# Side-chain changes in a nanobody modelled against acyl carrier protein

Target, a bacterial acyl carrier protein: MAEQTVDTVRQVVADTFGIDLDDVTMETSPETVEAWESMSHLNLVMSLESRFGVSFDPDDIPELVTVDAIVAKIDSLGS

Starting binder, a 116-residue nanobody (VHH): EVQLVESGGGLVQAGGSLGLSCSASGLTFAILLMGWYRQAPGKQREFVARITIDGNITYADTVKGRFTISRDNAKNTVYLQMNSLKPEDTAVYYCSSLDAPFSTYWGQGTLVTVSS

Co-folded model of the target and the binder:
């Protein structure tokens, strides 16, 4: 369900970067979050994989840089 | 430019073992994630195993318990120890890496053939 997916993604983003959930929007990105850098991005990706039971293709990993993009990719891997 | 070179592929009998390695060269920055993928003829490329620079490991269910990934950060080299090999493990094995700042690299592949 898309609403639960968005909420779960936002929570993982907030937890990974140590920011308030209320500050996580569909446009949140490395440009808006100082703590979002290469290693923390990998931590985010792996947390998402664990939480949703998916495996992201390595070619896709660099593209998962907004809540919007992450949700879209997770939805594409589900039905 | 980063280059990934796989080695260790070959022919092995079912039940046997084989070790693969992949070395990255041409580095200007850290390789954050290294992994192995495989592709059998006529099939899509499938995930095998990966390991982060800080040691977080993930395996595909089909290889869990039989394959072991490790890396040597000083050498920027990733290893895949394959035990209890089966004919269905026959594939071209590809090394992959992700560096900062978010570039993905692939090796040329090494063929592993498991005969019955």
């Amino acid at each position: 369900m898309a609403e639960q997916t968005v909420d779960t993604v936002r929570q993982v983003v907030a937890d990974t970067f140590g920011i308030d959930l209320d500050d996580v929007t569909m446009e949140t990105s490395p440009e808006t979050v100082e703590a979002w850098e290469s290693m923390s991005h990998l931590n985010l990706v792996m947390s998402l994989e664990s939480r949703f039971g998916v495996s992201f293709d390595p070619d896709d990993i660099p593209e998962l840089v907004t809540v919007d993009a992450i949700v879209a990719k997770i939805d594409s891997l589900g039905s | 430019e980063v280059q990934l070179v796989e080695s260790g592929g070959g022919l092995v009998q079912a039940g046997g073992s084989l070790g693969l390695s992949c070395s990255a060269s041409g580095l200007t920055f850290a390789i954050l994630l290294m992994g192995w993928y495989r592709q059998a003829p006529g099939k899509q490329r499938e995930f095998v195993a990966r390991i982060t620079i800080d040691g977080n490991i993930t395996y595909a269910d089909t290889v869990k318990g039989r394959f072991t990934i490790s890396r040597d950060n000083a050498k920027n080299t990733v290893y895949l120890q394959m035990n209890s090999l089966k004919p269905e493990d026959t594939a071209v094995y590809y090394c992959s890496s992700l560096d900062a700042p978010f570039s993905t690299y692939w090796g040329q592949g090494t063929l592993v053939t498991v005969s019955s």

The site combines helical target residues, including S38, M39, L42, M46, E49, P58, D59 and P62, with the loop residues V54, S55 and D57. At the start, the binder's L32, L33, L98 and F102 gather around target S38 and L42, while its Y37, T104 and W106 surround target P58. Binder R45 forms salt bridges with target D57 and D59, and binder R50 with target E49.

Numbering is sequential along each chain and follows no antibody scheme. Every change is made in the binder and compared with the reference, the best design so far. All structures and binding effects are a model's predictions, presumably reasonable but never measured.

## Round 1: D54→E/A100→S

Against the reference, D54→E/A100→S is predicted to bind about equally well. In CDR2, the longer E54 rests against target M39, which aspartate only grazed. In CDR3, S100 makes a backbone hydrogen bond to target S38, where alanine had marginal contact. These additions bring no net advantage, and the starting design remains the reference.

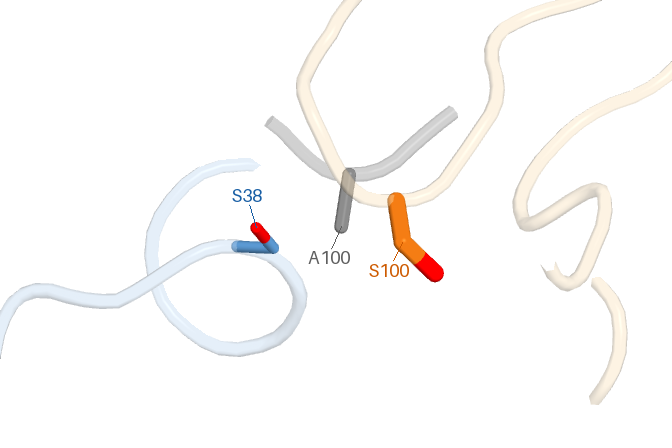
A100→S beside target S38, with the old side chain gray, the new one orange and target residues blue. Each close-up shows one of several predicted models, with close polar atoms joined by dashes; a bond that most other predictions lack is treated as absent in the text.

## Round 2: F102→L

The binding prediction for F102→L is a large gain. In CDR3, leucine keeps the phenylalanine's contacts with target S38, H41 and P62 and also reaches target L42. Binder L98 meanwhile gains contact with target P58 and I61. The smaller, branched side chain probably fits here better than a flat ring, letting the loop settle against the hydrophobic surface. This variant becomes the reference.

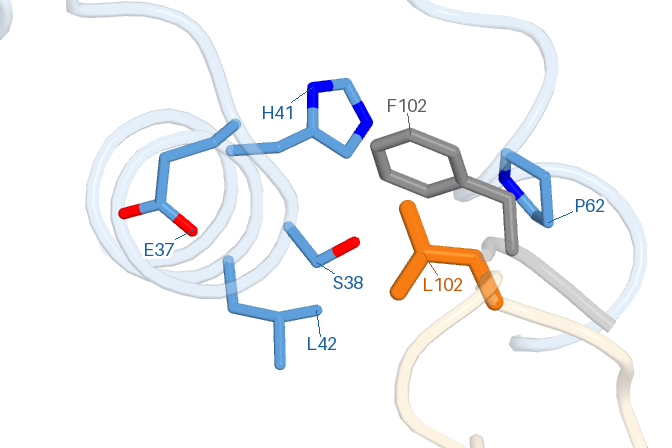
F102→L among target E37, S38, H41, L42 and P62.

## Round 3: I31→L/T104→V

I31→L/T104→V merits attention because it is predicted to improve binding. Position 31 in CDR1 has no stable target contact with either residue. In CDR3, T104 lay against target P58 and D59 and hydrogen-bonded to the P58 backbone; V104 gives up that bond and touches both P58 and P62. Replacing a hydroxyl with a methyl plausibly suits these nonpolar rings, although an indirect effect of L31 cannot be excluded. Both changes are carried forward.

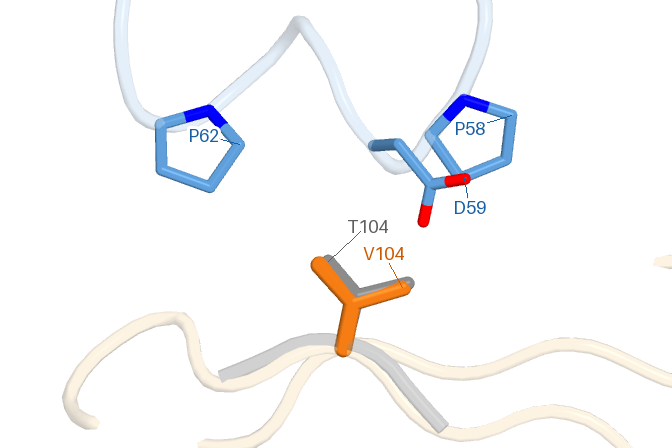
T104→V with target P58, D59 and P62.

## Round 4: L32→I/T58→K/L98→I

For L32→I/T58→K/L98→I, predicted binding is essentially unchanged. I32 in CDR1 touches target S38, M39 and L42, as leucine did. In CDR2, where T58 only brushed target M46, K58 forms a salt bridge with target E49 and hydrogen bonds to target S55 and the V54 backbone. I98 in CDR3 retains target I61 but loses P58 and P62.

Binder I53 replaces T52 against target M39, and binder L102 loses target L42. The polar gains may be offset by poorer packing, and the reference stands.

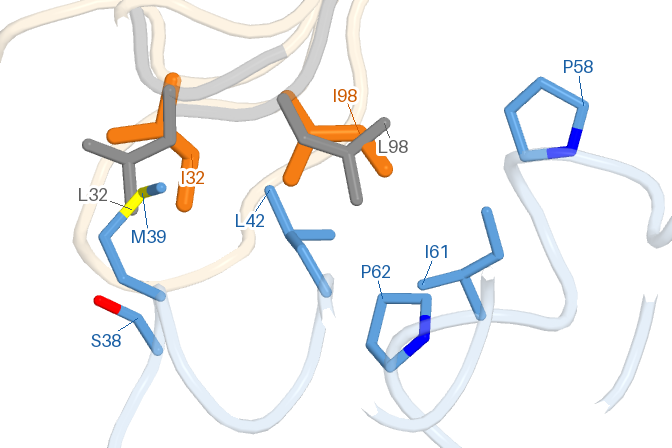
L32→I and L98→I with target S38, M39, L42, P58, I61 and P62.

## Round 5: T52→L/P101→S/L102→K

The modelled interaction suffers greatly with T52→L/P101→S/L102→K. L52 in CDR2 adds target L42 to threonine's contacts with M39 and M46, and binder I53 and D54 reach target M39. In CDR3, however, S101 loses proline's faint contact with target S38, K102 keeps only target P62, and L98 leaves target P58. A charge at the hydrophobic position 102 is the likeliest cause, though removing proline may also loosen the loop. None of these changes is kept.

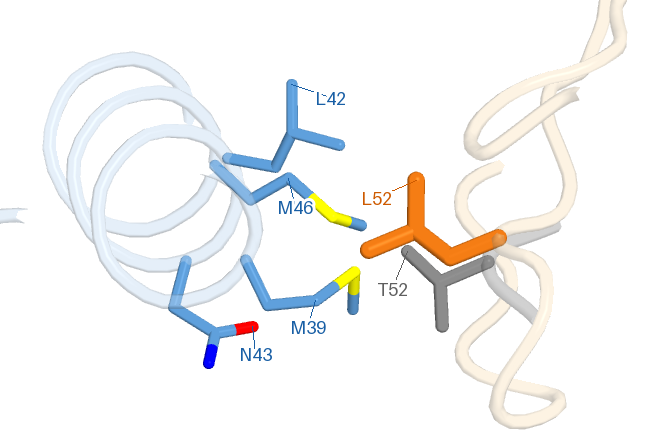
T52→L near target M39, L42, N43 and M46.

## Round 6: L32→I/R50→Y

With L32→I/R50→Y, predicted binding deteriorates sharply. The model cannot place this variant reliably, so its contacts are unknown. In the reference, binder L32 covers target S38, M39 and L42, and R50 in CDR2 pairs with target E49. Uncharged tyrosine cannot supply that salt bridge, which may contribute to the loss. The reference is retained.

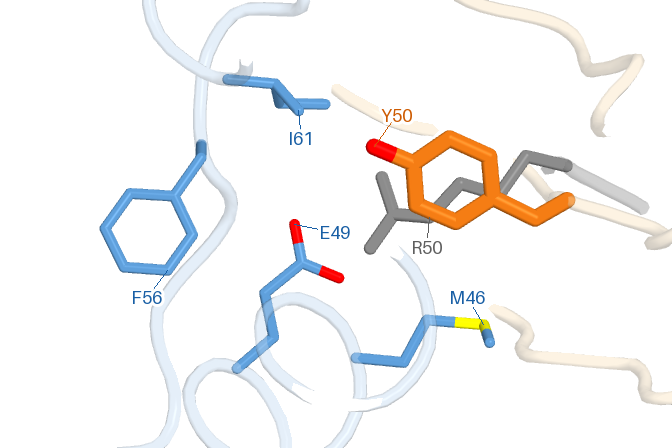
R50→Y with target M46, E49, F56 and I61.

## Round 7: L32→I/A100→E

Relative to the reference, L32→I/A100→E is predicted to be far weaker. I32 preserves leucine's contacts, but E100 only skims target S38, whereas A100 in the present reference makes a backbone hydrogen bond to it. Binder T52 also loses target M39, and binder L98 loses target P58. Glutamate may shift CDR3, but its effect is not separated from that of I32. Neither is adopted.

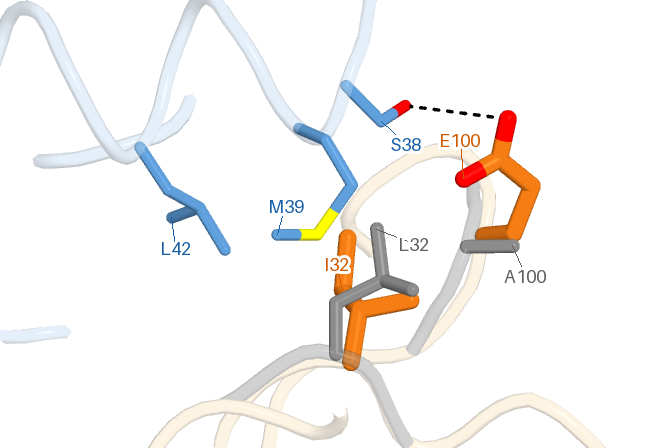
L32→I and A100→E beside target S38, M39 and L42.

## Round 8: L32→I/R50→I/S96→R

The computed verdict on L32→I/R50→I/S96→R is a large loss. No dependable binding arrangement emerges. I50 removes the charge facing target E49, while R96 puts a long, charged side chain at the base of CDR3, where serine just reached target P58. Either could be disruptive, and a role for I32 remains possible. The reference does not change.

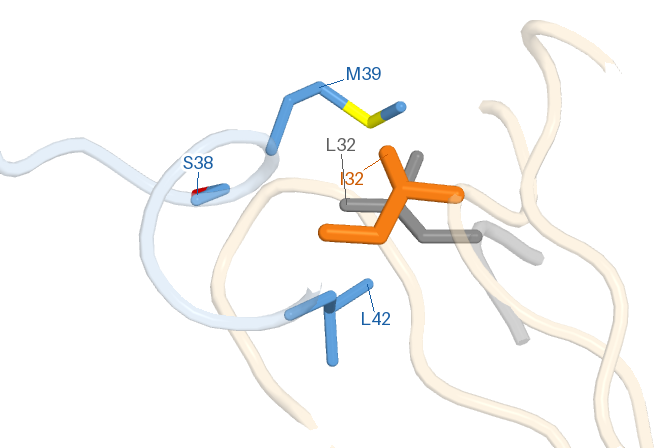
L32→I with target S38, M39 and L42.

## Round 9: R50→Y/A100→E

R50→Y/A100→E is of interest because it is predicted to impair binding severely. Y50 lies against target M46 and E49, replacing the salt bridge to E49 with a hydrogen bond. E100 again loses the backbone bond to target S38. Binder T52 parts from target M39, and binder L98 from target P58 and P62. The ring's new contacts appear insufficient to cover these losses, and the variant is set aside.

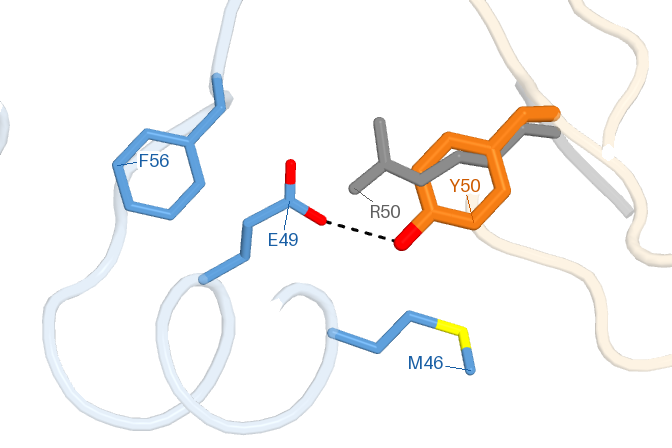
R50→Y beside target M46, E49 and F56.

## Round 10: S96→R/P101→A

For S96→R/P101→A, the prediction is much weaker binding than the reference. The original CDR3 residues make only glancing contacts, S96 with target P58 and P101 with target S38, yet the variant has no reliable placement. Lost contacts hardly explain this. Arginine may crowd the interface, or alanine may relax a loop shape that proline maintained. Both changes are discarded.

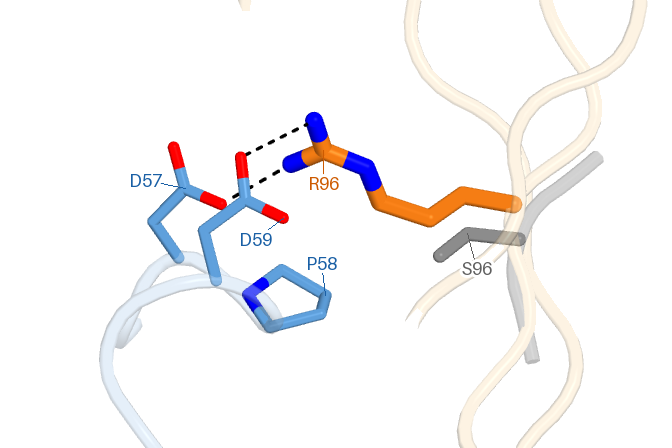
S96→R near target D57, P58 and D59.

## Round 11: L32→D/L33→R/S96→Q

The predicted interaction is badly weakened by L32→D/L33→R/S96→Q. Again the complex cannot be modelled with confidence. Both CDR1 leucines touched target L42, and burying charges against that hydrophobic side chain would be costly. Glutamine also adds bulk at binder position 96, so the cause cannot be narrowed to one change. The reference stays.

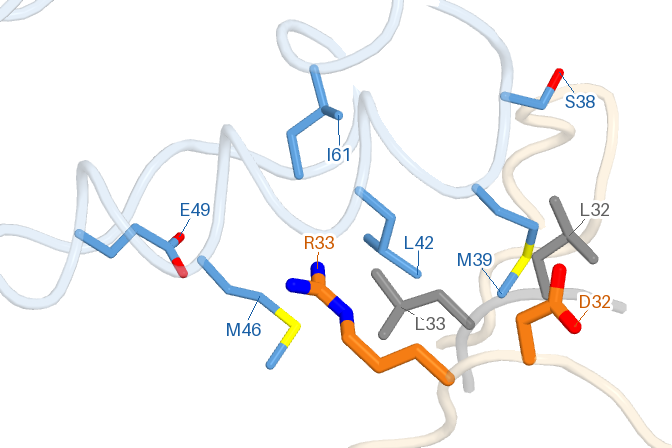
L32→D and L33→R with target S38, M39, L42, M46, E49 and I61.

## Round 12: R50→Y/T58→K/L98→I

For the R50→Y/T58→K/L98→I variant, binding is expected to improve. Y50 contacts target M46 and E49 and hydrogen-bonds to the latter. K58, replacing a threonine with little contact, lies along target E49, forms a salt bridge with it, and hydrogen-bonds to target S55 and the V54 backbone. I98 holds target P58 and I61 but releases P62.

Tyrosine appeared in poor variants in rounds 6 and 9, where E49 was left without its positive partner. Here lysine plausibly takes over that role, freeing position 50 for packing. No change is tested alone, so this cooperation is an inference. All three enter the reference.

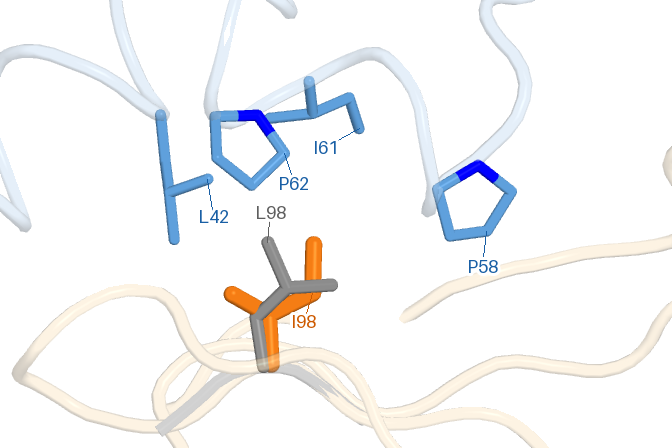
L98→I among target L42, P58, I61 and P62.

## Round 13: A100→E

Compared with the new reference, A100→E is predicted to be weaker. Alanine's backbone bond to target S38 gives way to another hydrogen bond with that residue, but the new carboxylate sits close to target E37. Like-charge repulsion probably contributes, and the result suggests that E100 was also a burden in rounds 7 and 9. Alanine is kept.

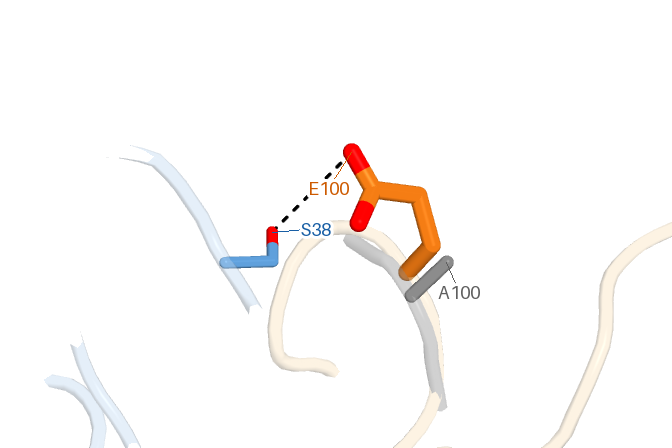
A100→E next to target S38.

## Round 14: L32→I/N56→I/A100→E

The modelled result for L32→I/N56→I/A100→E is a loss. I32 repeats leucine's contacts, and I56 in CDR2 meets target M46 as asparagine did. E100 touches target S38 without the backbone bond. Binder I53 gains target M39, while binder L102 loses target L42. Since E100 is unfavorable alone, it may account for the decline, leaving the isoleucines' effects unresolved. The reference is unchanged.

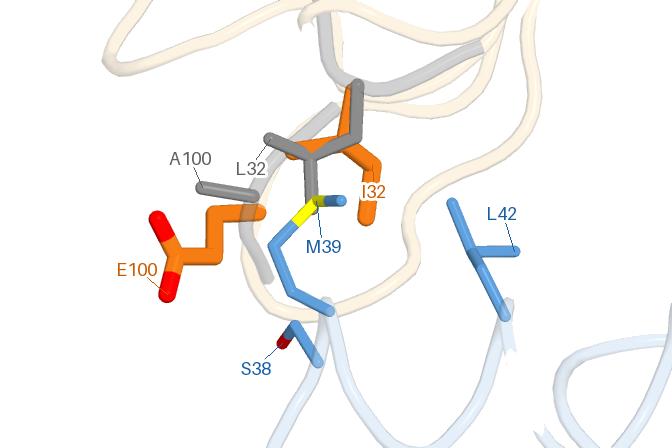
L32→I and A100→E with target S38, M39 and L42.

## Round 15: A100→W

A100→W is informative because it is predicted to weaken binding greatly. Despite its size, tryptophan scarcely contacts target S38 and loses the backbone hydrogen bond, while binder L32 loses target M39. Together with the serine and glutamate variants, this suggests that position 100 needs a small residue that lets the backbone approach S38. The change is rejected.

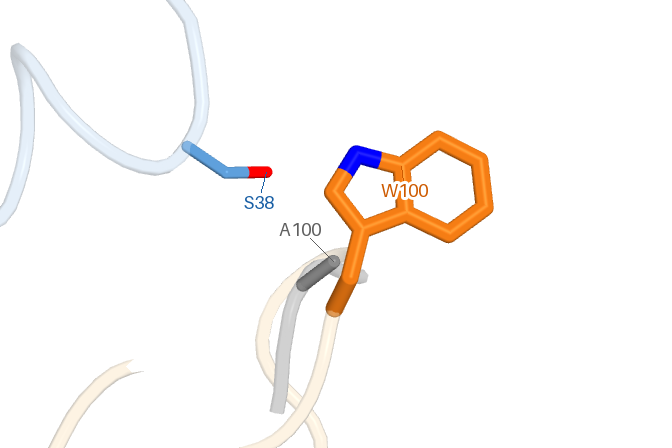
A100→W beside target S38.

## Round 16: V104→F

For V104→F, computed binding falls far below the reference. Valine fits against target P58 and P62, whereas the phenylalanine variant yields no trustworthy arrangement. The ring is probably too large for this space, so hydrophobicity alone seems insufficient. Valine is retained.

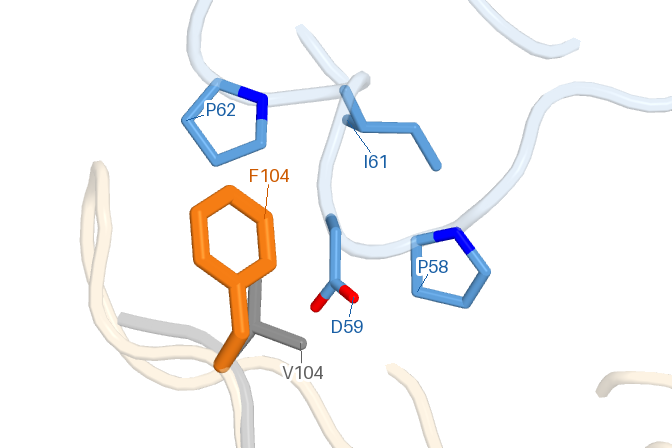
V104→F laid onto the earlier design's pose, with target P58, D59, I61 and P62.

## The final design and the target's preferences

The best design comes from round 12 and carries I31→L/R50→Y/T58→K/L98→I/F102→L/T104→V. Its interface is modelled confidently, and it is predicted to bind far better than the start.

Final sequence: EVQLVESGGGLVQAGGSLGLSCSASGLTFALLLMGWYRQAPGKQREFVAYITIDGNIKYADTVKGRFTISRDNAKNTVYLQMNSLKPEDTAVYYCSSIDAPLSVYWGQGTLVTVSS

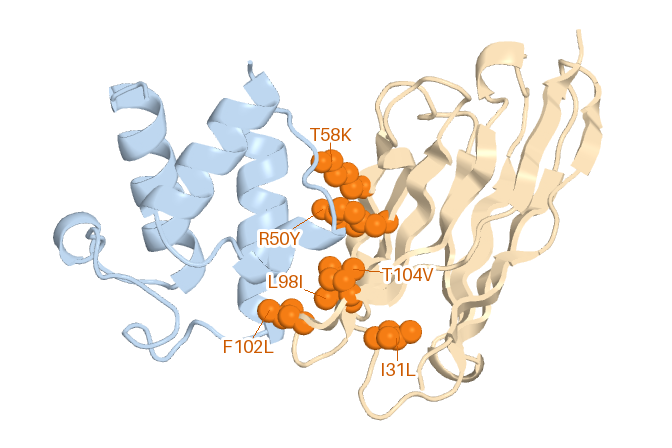
The final complex, with the target pale blue, the binder pale orange and side chains that differ from the start as orange spheres.

The predictions favor moderately sized aliphatic residues over the target's hydrophobic surface: binder L32 against M39 and L42, L102 against H41, L42 and P62, and I98 and V104 around P58. Leucine at 102 has the clearest individual support. Binder Y37 and W106 complete the packing around target P58.

The target's acidic residues appear to need positive partners. Binder R45 serves D57 and D59, although it is never varied. Target E49 pairs with binder R50 or, in the best design, with K58 supported by Y50.

The predictions also favor a small residue at binder position 100, close to target S38. They argue against acid or bulk there and against phenylalanine at 102 or 104. Less directly, since the evidence comes from combined changes, they discourage charges at 32, 33 and 102, enlarging S96, replacing P101, and leaving target E49 without a salt bridge.